The target is acetolactate synthase from Pasteurellaceae: MKNYQISISAQWRPETLERILRVVRHRGFVAVDLQSRLENQQVKMELTVQSERALSLLTNQLTKLYGVTDVSVISDEN

The starting antibody Fv, numbered sequentially along each chain, is: VH: QVQLVQSGAEVKKPGASVKVSCKASGYTFIRNNINWMRQAPGQGLEWMGWIKTFNGKTTYADKFQGRVTFTLDTSISTAYMELSRLRSDDTAVYYCAREHDPDFDDSGFDIWGQGTLVTVSS VL: DVVMTQSPLSLPVTLGQPASISCRSSQSLLEGGDDMDLHWYLQKPGQSPQLLIYEVSNRYSGVPDRFSGSGSGTDFTLKISRVEAEDVGVYYCMQDVNNRYTFGQGTKLEIK

Predicted complex (target, then binder):
């Protein structure tokens, strides 16, 4: 089980957090920490997620989401 | 009415390039990504790549990397596919398709263009 | 790359009889989550493909109840309970893992 910390930048909509968290679950990752900041119709989110699966299964799908402009890996841990 | 309308058939010589357009109507163009496929005569479907209409980010299938370019003109709700250094085995019907998004979750391709026949012959 | 293998490739069916099309992936599509990365299309003669089933078992809007999808892991099935003349065409499965799509070879359904 590995922890990954990822950063997501997105255009804000009421459903943005739900959509992101739905993708996390859908791809078999567990969100263990979430911080988000909304400023001027933009959201910056830092997620810590756990899984046995490759991180690219999550980050590639997040990159496809409407309104998401950036997905970066901040850190990964064994 | 939601639709994707593609440019007309083209005949090209080997070594040339072709640019196929795909114009969307009836929905908000930047909400749904566009995928490109092709189908050679008597053959199955082959995925070529996708473009994120929100910001223009592209992903190309490995087979086409370096030969294909996807672009957008969002002011006219149009996506483009350009394939360069054409060969006879690039003869195919080329399709654009919109990603299906029933609950803001991409699930297959629900709207397809009518197809553009590109014939490459000497 | 995920390879999708369909069987049969040619499927002659008597009108009104059931039909079943198999799709097998080279790796699991559902492991580790509730991700359902398998979709089915029909390409009628002379037409563009049309979406039939998304995420294994969900019928797209307007698709008749006689179409159903099932499966998990590596093995997926499309069933038509009673084949009608309008069902003629080529059926494709498609996987959607890691944003890199692959189609099966296609199954040509014909009325015999």
């Amino acid at each position: 089980m590995k922890n990954y910390q990822i950063s997501i930048s997105a255009q804000w909509r009421p459903e943005t957090l739900e959509r992101i968290l739905r993708v996390v679950r859908h791809r078999g990752f567990v969100a263990v920490d979430l911080q988000s900041r909304l400023e001027n119709q933009q959201v910056k989110m830092e997620l810590t997620v756990q899984s046995e699966r490759a991180l690219s299964l999550l980050t590639n799908q997040l990159t496809k989401l409407y309104g998401v402009t950036d997905v970066s890996v901040i850190s990964d841990e064994n | 009415q939601v639709q994707l309308v593609q440019s007309g058939a083209e005949v090209k010589k080997p070594g040339a390039s072709v640019k196929v357009s795909c114009k969307a109507s009836g929905y908000t163009f930047i909400r749904n990504n566009i995928n490109w496929m092709r189908q050679a005569p008597g053959q199955g479907l082959e995925w070529m790549g996708w473009i994120k209409t929100f910001n223009g980010k592209t992903t190309y299938a490995d087979k086409f990397q370096g030969r294909v370019t996807f672009t957008l003109d969002t002011s006219i709700s149009t996506a483009y596919m350009e394939l360069s250094r054409l060969r006879s085995d690039d003869t195919a019907v080329y399709y654009c398709a919109r990603e299906h998004d029933p609950d803001f979750d991409d699930s297959g391709f629900d709207i397809w263009g009518q197809g553009t026949l590109v014939t490459v012959s000497s | 790359d995920v390879v999708m293998t369909q069987s049969p490739l040619s499927l002659p069916v008597t009108l009104g009889q059931p039909a079943s099309i198999s799709c097998r992936s080279s790796q699991s599509l559902l492991e580790g989550g509730d991700d359902m990365d398998l979709h089915w299309y029909l390409q009628k003669p002379g037409q563009s493909p049309q979406l039939l089933i998304y995420e294994v078992s969900n019928r797209y809007s307007g698709v008749p109840d006689r179409f159903s999808g099932s499966g998990s892991g590596t093995d997926f099935t499309l069933k038509i309970s009673r084949v009608e003349a309008e069902d003629v065409g080529v059926y494709y499965c498609m996987q959607d893992v890691n944003n890199r799509y692959t189609f099966g070879q296609g199954t040509k359904l014909e009325i015999k």

Every structure and binding outcome here is a computational prediction, not a measurement.

What do heavy p.Lys52Ser, p.Phe54Leu and p.Asp105Arg do together? Predicted binding is weaker, so the starting design remains the parent, on which further mutations are made. Heavy Lys52 normally hydrogen-bonds to the backbone of target Thr63, Leu65 and Val68, while heavy Phe54 lies against target Gln11, Tyr66, Gly67 and Thr69. Heavy Asp105 makes only marginal contact. The new design cannot be placed reliably, and no single mutation can be blamed.

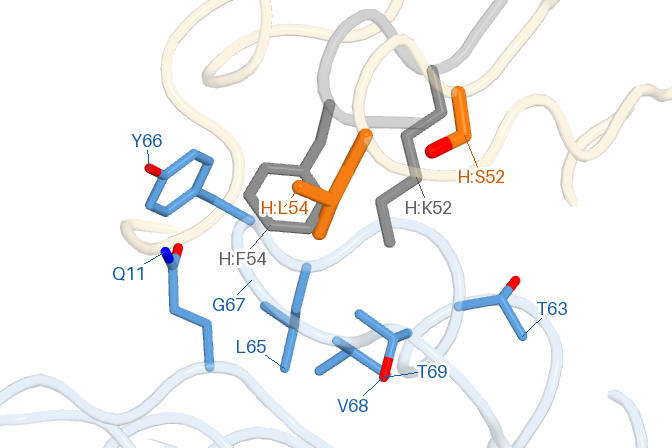
Heavy p.Lys52Ser and p.Phe54Leu near target Thr63, Leu65 and Tyr66, with old side chains gray, new ones orange and target residues blue. Only one of the repeated predictions is pictured each time, with dashes for its possible hydrogen bonds; a bond that most other predictions lack is treated as absent in the text.

How about heavy p.Ile30Leu and p.Arg31Ile with light p.Asn99Pro? Computed binding holds steady, and the parent stays. Both heavy positions still touch target Tyr66, and heavy Ile31 removes a positive charge near target Arg13. Light Pro99 rests against target Asn60 but loses the hydrogen bond to its backbone. Gains and losses may cancel.

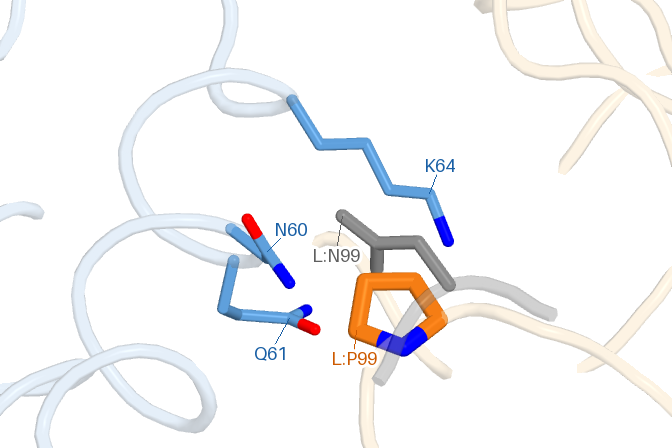
Light p.Asn99Pro beside target Asn60, Gln61 and Lys64.

What does light p.Glu31His do in CDR-L1? Predicted binding is about the same, and it is not kept. A backbone hydrogen bond to target Arg53 gives way to contact with target Arg27, apparently an even trade.

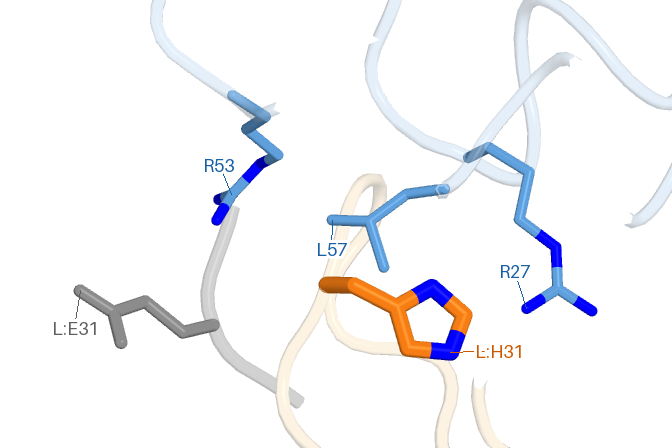
Light p.Glu31His near target Arg27, Arg53 and Leu57, with the parent overlaid on the new pose.

How does light p.Asp35Leu fare? By the model, this design is about as likely to bind as the parent, which stays. Leucine still touches target His26 but loses the backbone hydrogen bond there and the salt bridge to target Arg27, suggesting neither is essential.

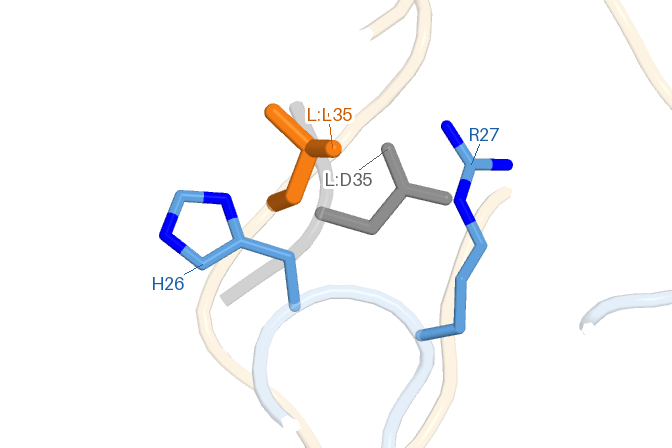
Light p.Asp35Leu beside target His26 and Arg27.

What about shortening an acid, with light p.Glu31Asp? Computed binding hardly moves, and the parent stands. The hydrogen bond to target Arg53 survives, as expected for one made through the backbone, and aspartate adds some packing there.

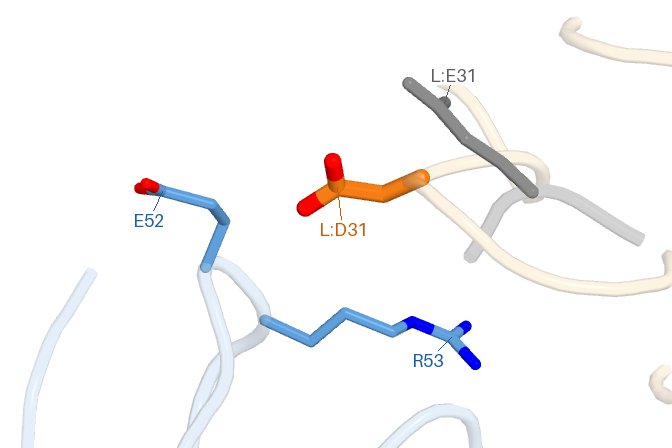
Light p.Glu31Asp near target Glu52 and Arg53.

What follows from heavy p.Asp103Glu and p.Phe104Tyr in CDR-H3? Predicted binding is similar, so neither is kept. The positions swap backbone hydrogen-bond partners, heavy Glu103 taking target Arg19 and heavy Tyr104 taking target Arg22. The glutamate also approaches target Glu15, where repulsion may offset any gain.

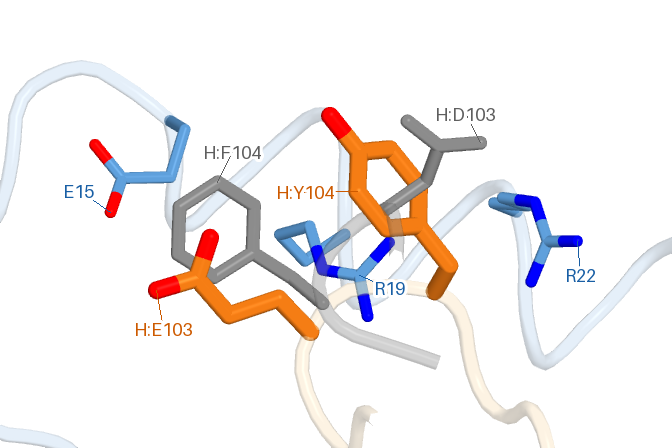
Heavy p.Asp103Glu and p.Phe104Tyr near target Glu15, Arg19 and Arg22.

How do light p.Asp35Glu and p.Asp37Phe compare with the parent? The design is expected to be an equivalent binder and is set aside. Both salt bridges to target Arg27 disappear. Light Glu35 hydrogen-bonds to target His26, and light Phe37 lies against target His26 and Arg27, which may compensate.

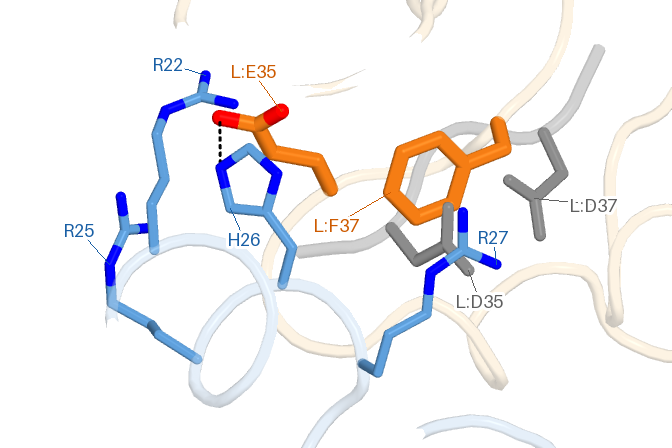
Light p.Asp35Glu and p.Asp37Phe near target Arg25, His26 and Arg27.

What does a larger ring do, in heavy p.Phe104Trp? It leaves predicted binding level and is not adopted. Tryptophan meets target Arg22 instead of Glu15 and Arg19, so phenylalanine's particular contacts seem replaceable.

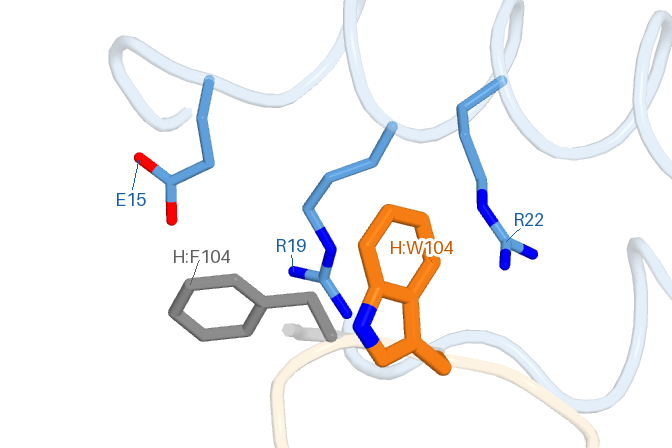
Heavy p.Phe104Trp near target Glu15, Arg19 and Arg22.

What happens with heavy p.Thr58Pro, p.Phe104Lys and p.Asp106Met? Computed binding goes up, and this design becomes the parent. The mutated residues' own contacts do not explain it. Heavy position 58 has no stable contact before or after, heavy Lys104 only grazes target Arg22, and heavy Met106 gives up the salt bridge to target Lys64. The antibody shifts, however, bringing heavy Glu99 against target Lys64 and heavy Trp50 against target Thr63. This repositioning may be the benefit, but no one mutation can be credited.

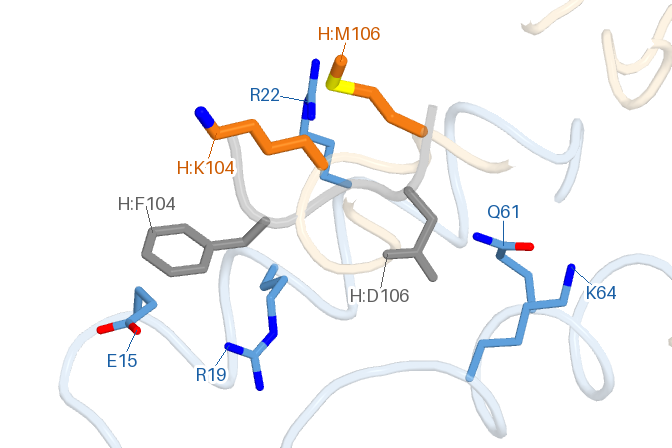
Heavy p.Phe104Lys and p.Asp106Met near target Arg19, Arg22 and Lys64.

What comes of pairing heavy p.Asp105Ser with light p.Asp96Tyr? Predicted binding is essentially unchanged, and the parent is retained. In the shifted pose, heavy Asp105 forms a salt bridge with target Arg27, as light Asp96 does with target Lys64. Both are lost, perhaps balanced by new hydrogen bonds: from the serine's backbone to target His26, and from tyrosine to the backbone of target Asn60.

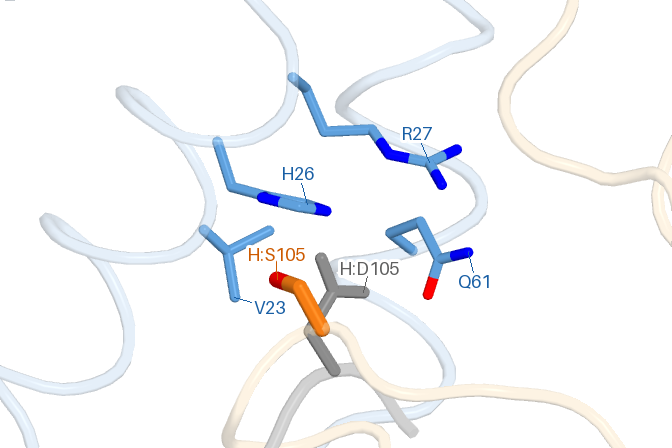
Heavy p.Asp105Ser near target His26, Arg27 and Gln61.

How do heavy p.Lys52Ile and p.Glu99Asp fare? The pair is predicted to weaken binding and is dropped. Isoleucine cannot donate lysine's hydrogen bonds to the backbone of target Thr63, Lys64 and Leu65. The shorter heavy Asp99 scarcely reaches target Lys64 and loses that salt bridge. Either loss could matter.

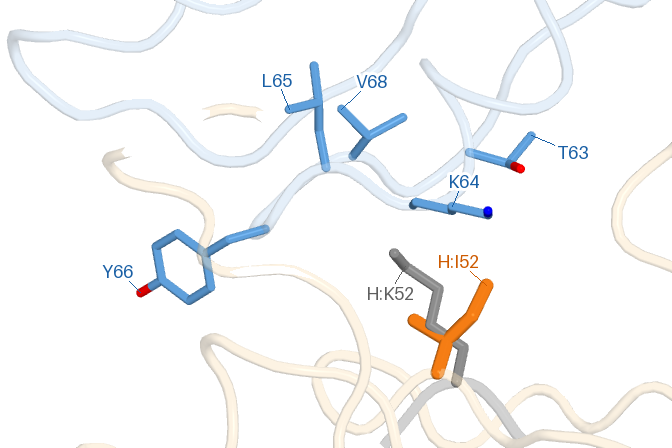
Heavy p.Lys52Ile beside target Thr63, Lys64 and Leu65.

And heavy p.Lys52Ile alone? Computed binding again goes down, so the parent stays. Isoleucine leans on target Lys64, but the backbone hydrogen bonds vanish and the antibody moves. This mutation suffices for a predicted loss, probably because a hydrocarbon cannot satisfy the target's carbonyl oxygens.

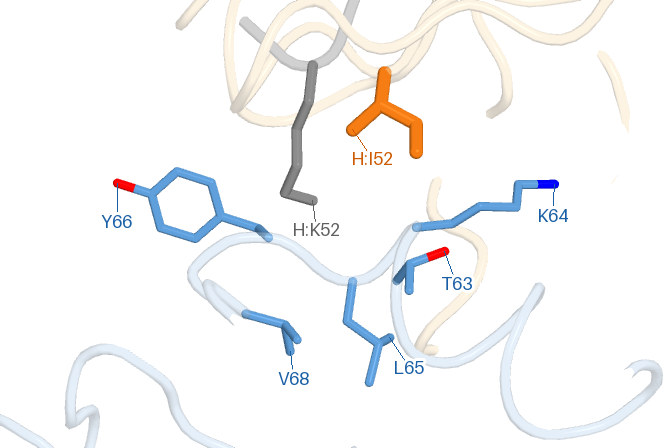
Heavy p.Lys52Ile alone, near target Thr63, Lys64, Leu65 and Val68.

What about heavy p.Glu99Leu with light p.Asp96Phe? This design is expected to be a weaker binder and is discarded. Both new side chains touch target Lys64, but both salt bridges to it are gone. Since light Tyr96 is tolerated in a design retaining heavy Glu99, the likely problem is enclosing that positive charge with neither acid beside it.

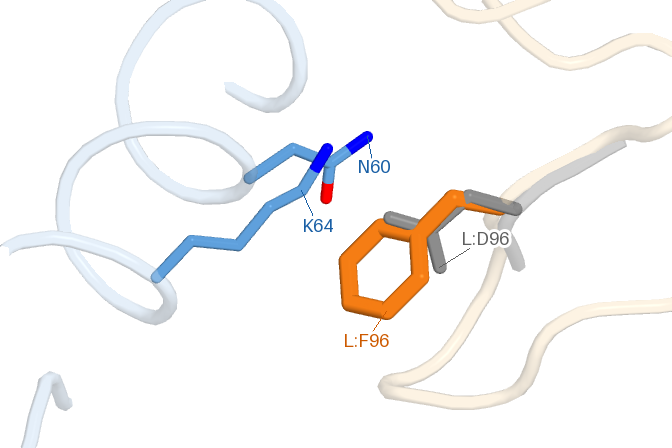
Light p.Asp96Phe near target Asn60 and Lys64, with the parent overlaid on the new pose.

What does light p.Asp35Met do? Predicted binding stays much the same, and the parent remains. Salt bridges to target Arg27 and Arg53 give way to packing against Arg27, another sign that this position does not need its charge.

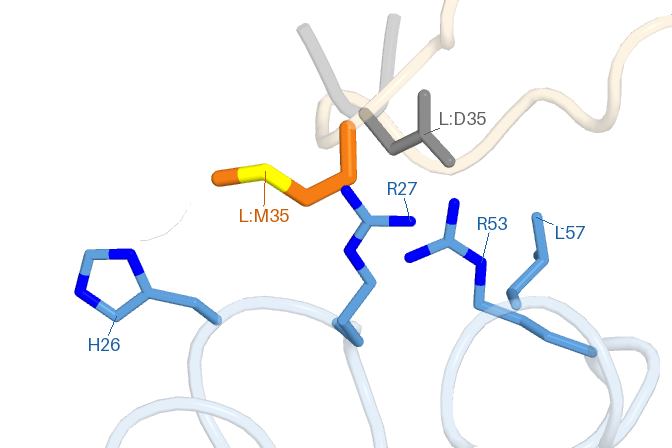
Light p.Asp35Met near target His26, Arg27 and Arg53.

How does heavy p.Lys52Asn compare? By the model, the design is far less likely to bind, and it is rejected. No dependable pose emerges, so its contacts are unknown. Asparagine can donate hydrogen bonds, but it probably lacks the reach and charge with which lysine holds the backbone of target Thr63, Lys64 and Leu65.

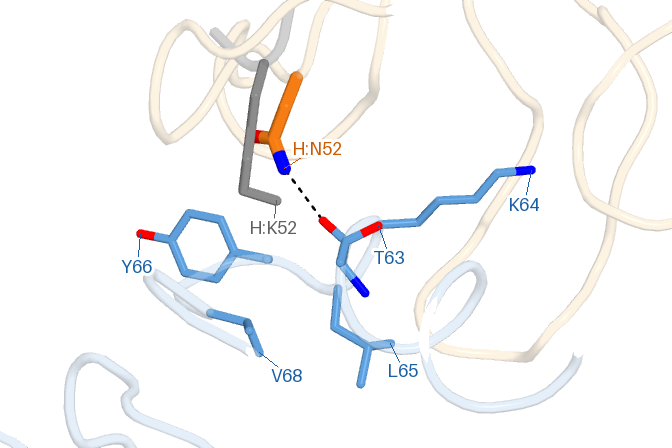
Heavy p.Lys52Asn with target Thr63, Lys64 and Leu65.

What does heavy p.Asp103Glu do by itself? It is predicted to strengthen binding and joins the parent. Aspartate touches target Arg19 and hydrogen-bonds to the backbone of target Tyr66. The longer glutamate trades that bond for a salt bridge with Arg19, a plausible source of the gain, although heavy Asp105 loses contacts. Its earlier neutral showing, alongside heavy Tyr104 in a different parent, suggests that context matters.

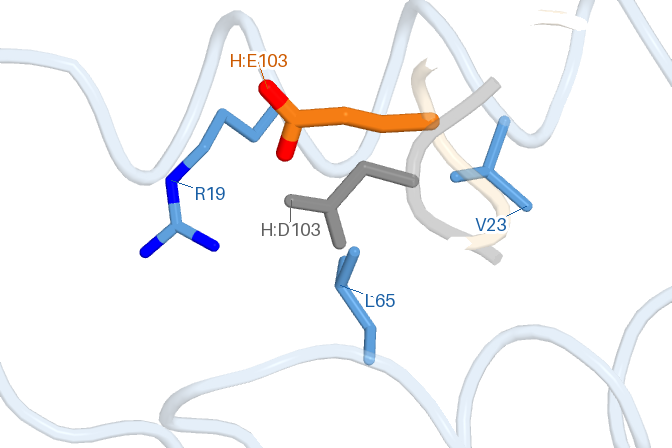
Heavy p.Asp103Glu near target Arg19, Val23 and Leu65, with the parent overlaid on the new pose.

What follows from heavy p.Glu103Ala and p.Lys104Arg? Predicted binding is stronger, and both are carried forward. Alanine still touches target Arg19, while heavy Asp101 takes over the salt bridge and light Glu55 gains a hydrogen bond to target His26. Heavy position 104 makes no lasting contact with either side chain. The benefit may therefore be indirect, and it cannot be assigned to either mutation.

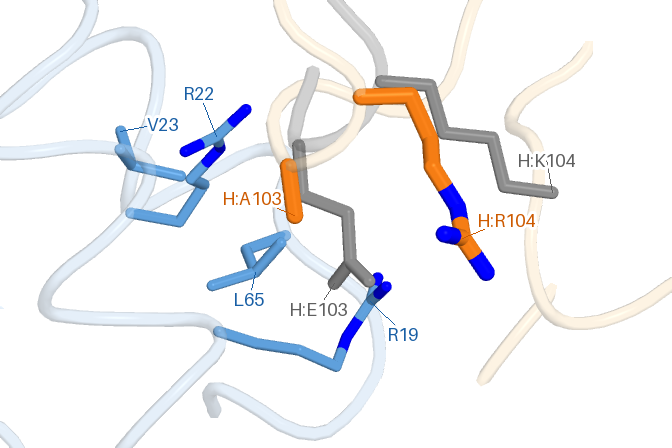
Heavy p.Glu103Ala and p.Lys104Arg near target Arg19, Arg22 and Leu65.

How about light p.Asp35Asn? Computed binding is about level, so the parent is kept. The neutral amide loses the salt bridge to target Arg53 and finds no stable replacement, suggesting that this bridge contributes little.

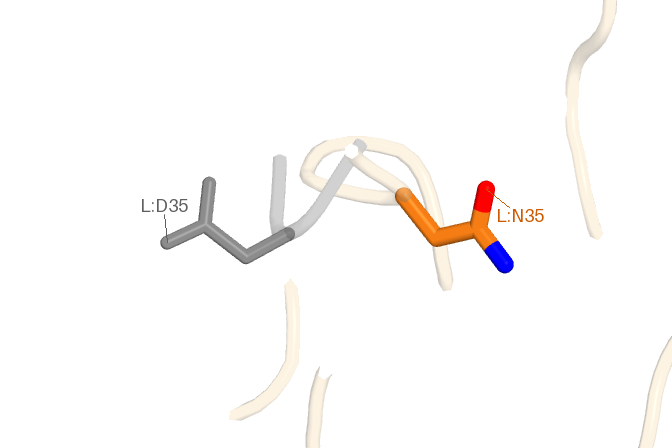
Light p.Asp35Asn, with the parent overlaid on the new pose and no target residue close enough to draw.

The best design carries heavy p.Thr58Pro, p.Asp103Ala, p.Phe104Arg and p.Asp106Met relative to the start, and is expected to be a much stronger binder: VH: QVQLVQSGAEVKKPGASVKVSCKASGYTFIRNNINWMRQAPGQGLEWMGWIKTFNGKPTYADKFQGRVTFTLDTSISTAYMELSRLRSDDTAVYYCAREHDPARDMSGFDIWGQGTLVTVSS VL: DVVMTQSPLSLPVTLGQPASISCRSSQSLLEGGDDMDLHWYLQKPGQSPQLLIYEVSNRYSGVPDRFSGSGSGTDFTLKISRVEAEDVGVYYCMQDVNNRYTFGQGTKLEIK

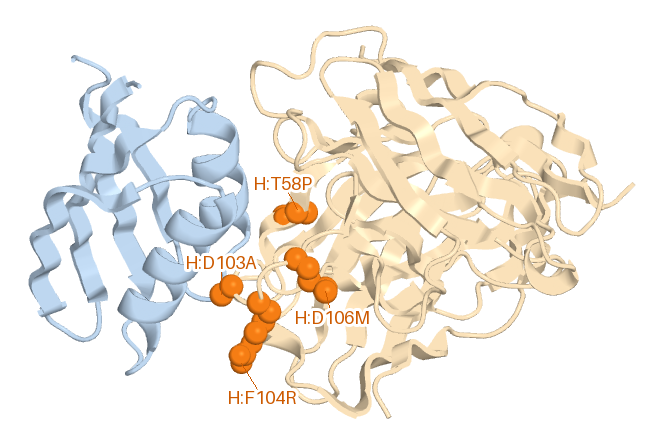
The final complex, with the target pale blue, the binder pale orange and side chains that differ from the start as orange spheres.

The predictions favor a binder anchored on the target stretch from Thr63 to Val68. Heavy position 52 wants lysine, a long, positive donor to the target backbone: every design with serine, isoleucine or asparagine there has weaker predicted binding. Target Lys64 wants acidic partners, supplied by heavy Glu99 and light Asp96, with heavy Trp50 and light Tyr101 alongside. Heavy Phe54 covers target Tyr66, though its contribution is never tested alone.

Toward target Arg19, the predictions favor an acid within salt-bridge reach, either heavy Glu103 or heavy Asp101 with a small residue at 103. Heavy position 104 need not be aromatic. Acids also face target Arg22, Arg27 and Arg53, but light positions 31 and 35 accept varied side chains with little computed effect. The changes to avoid are replacing heavy Lys52 and exchanging both acids around target Lys64 for hydrophobic residues.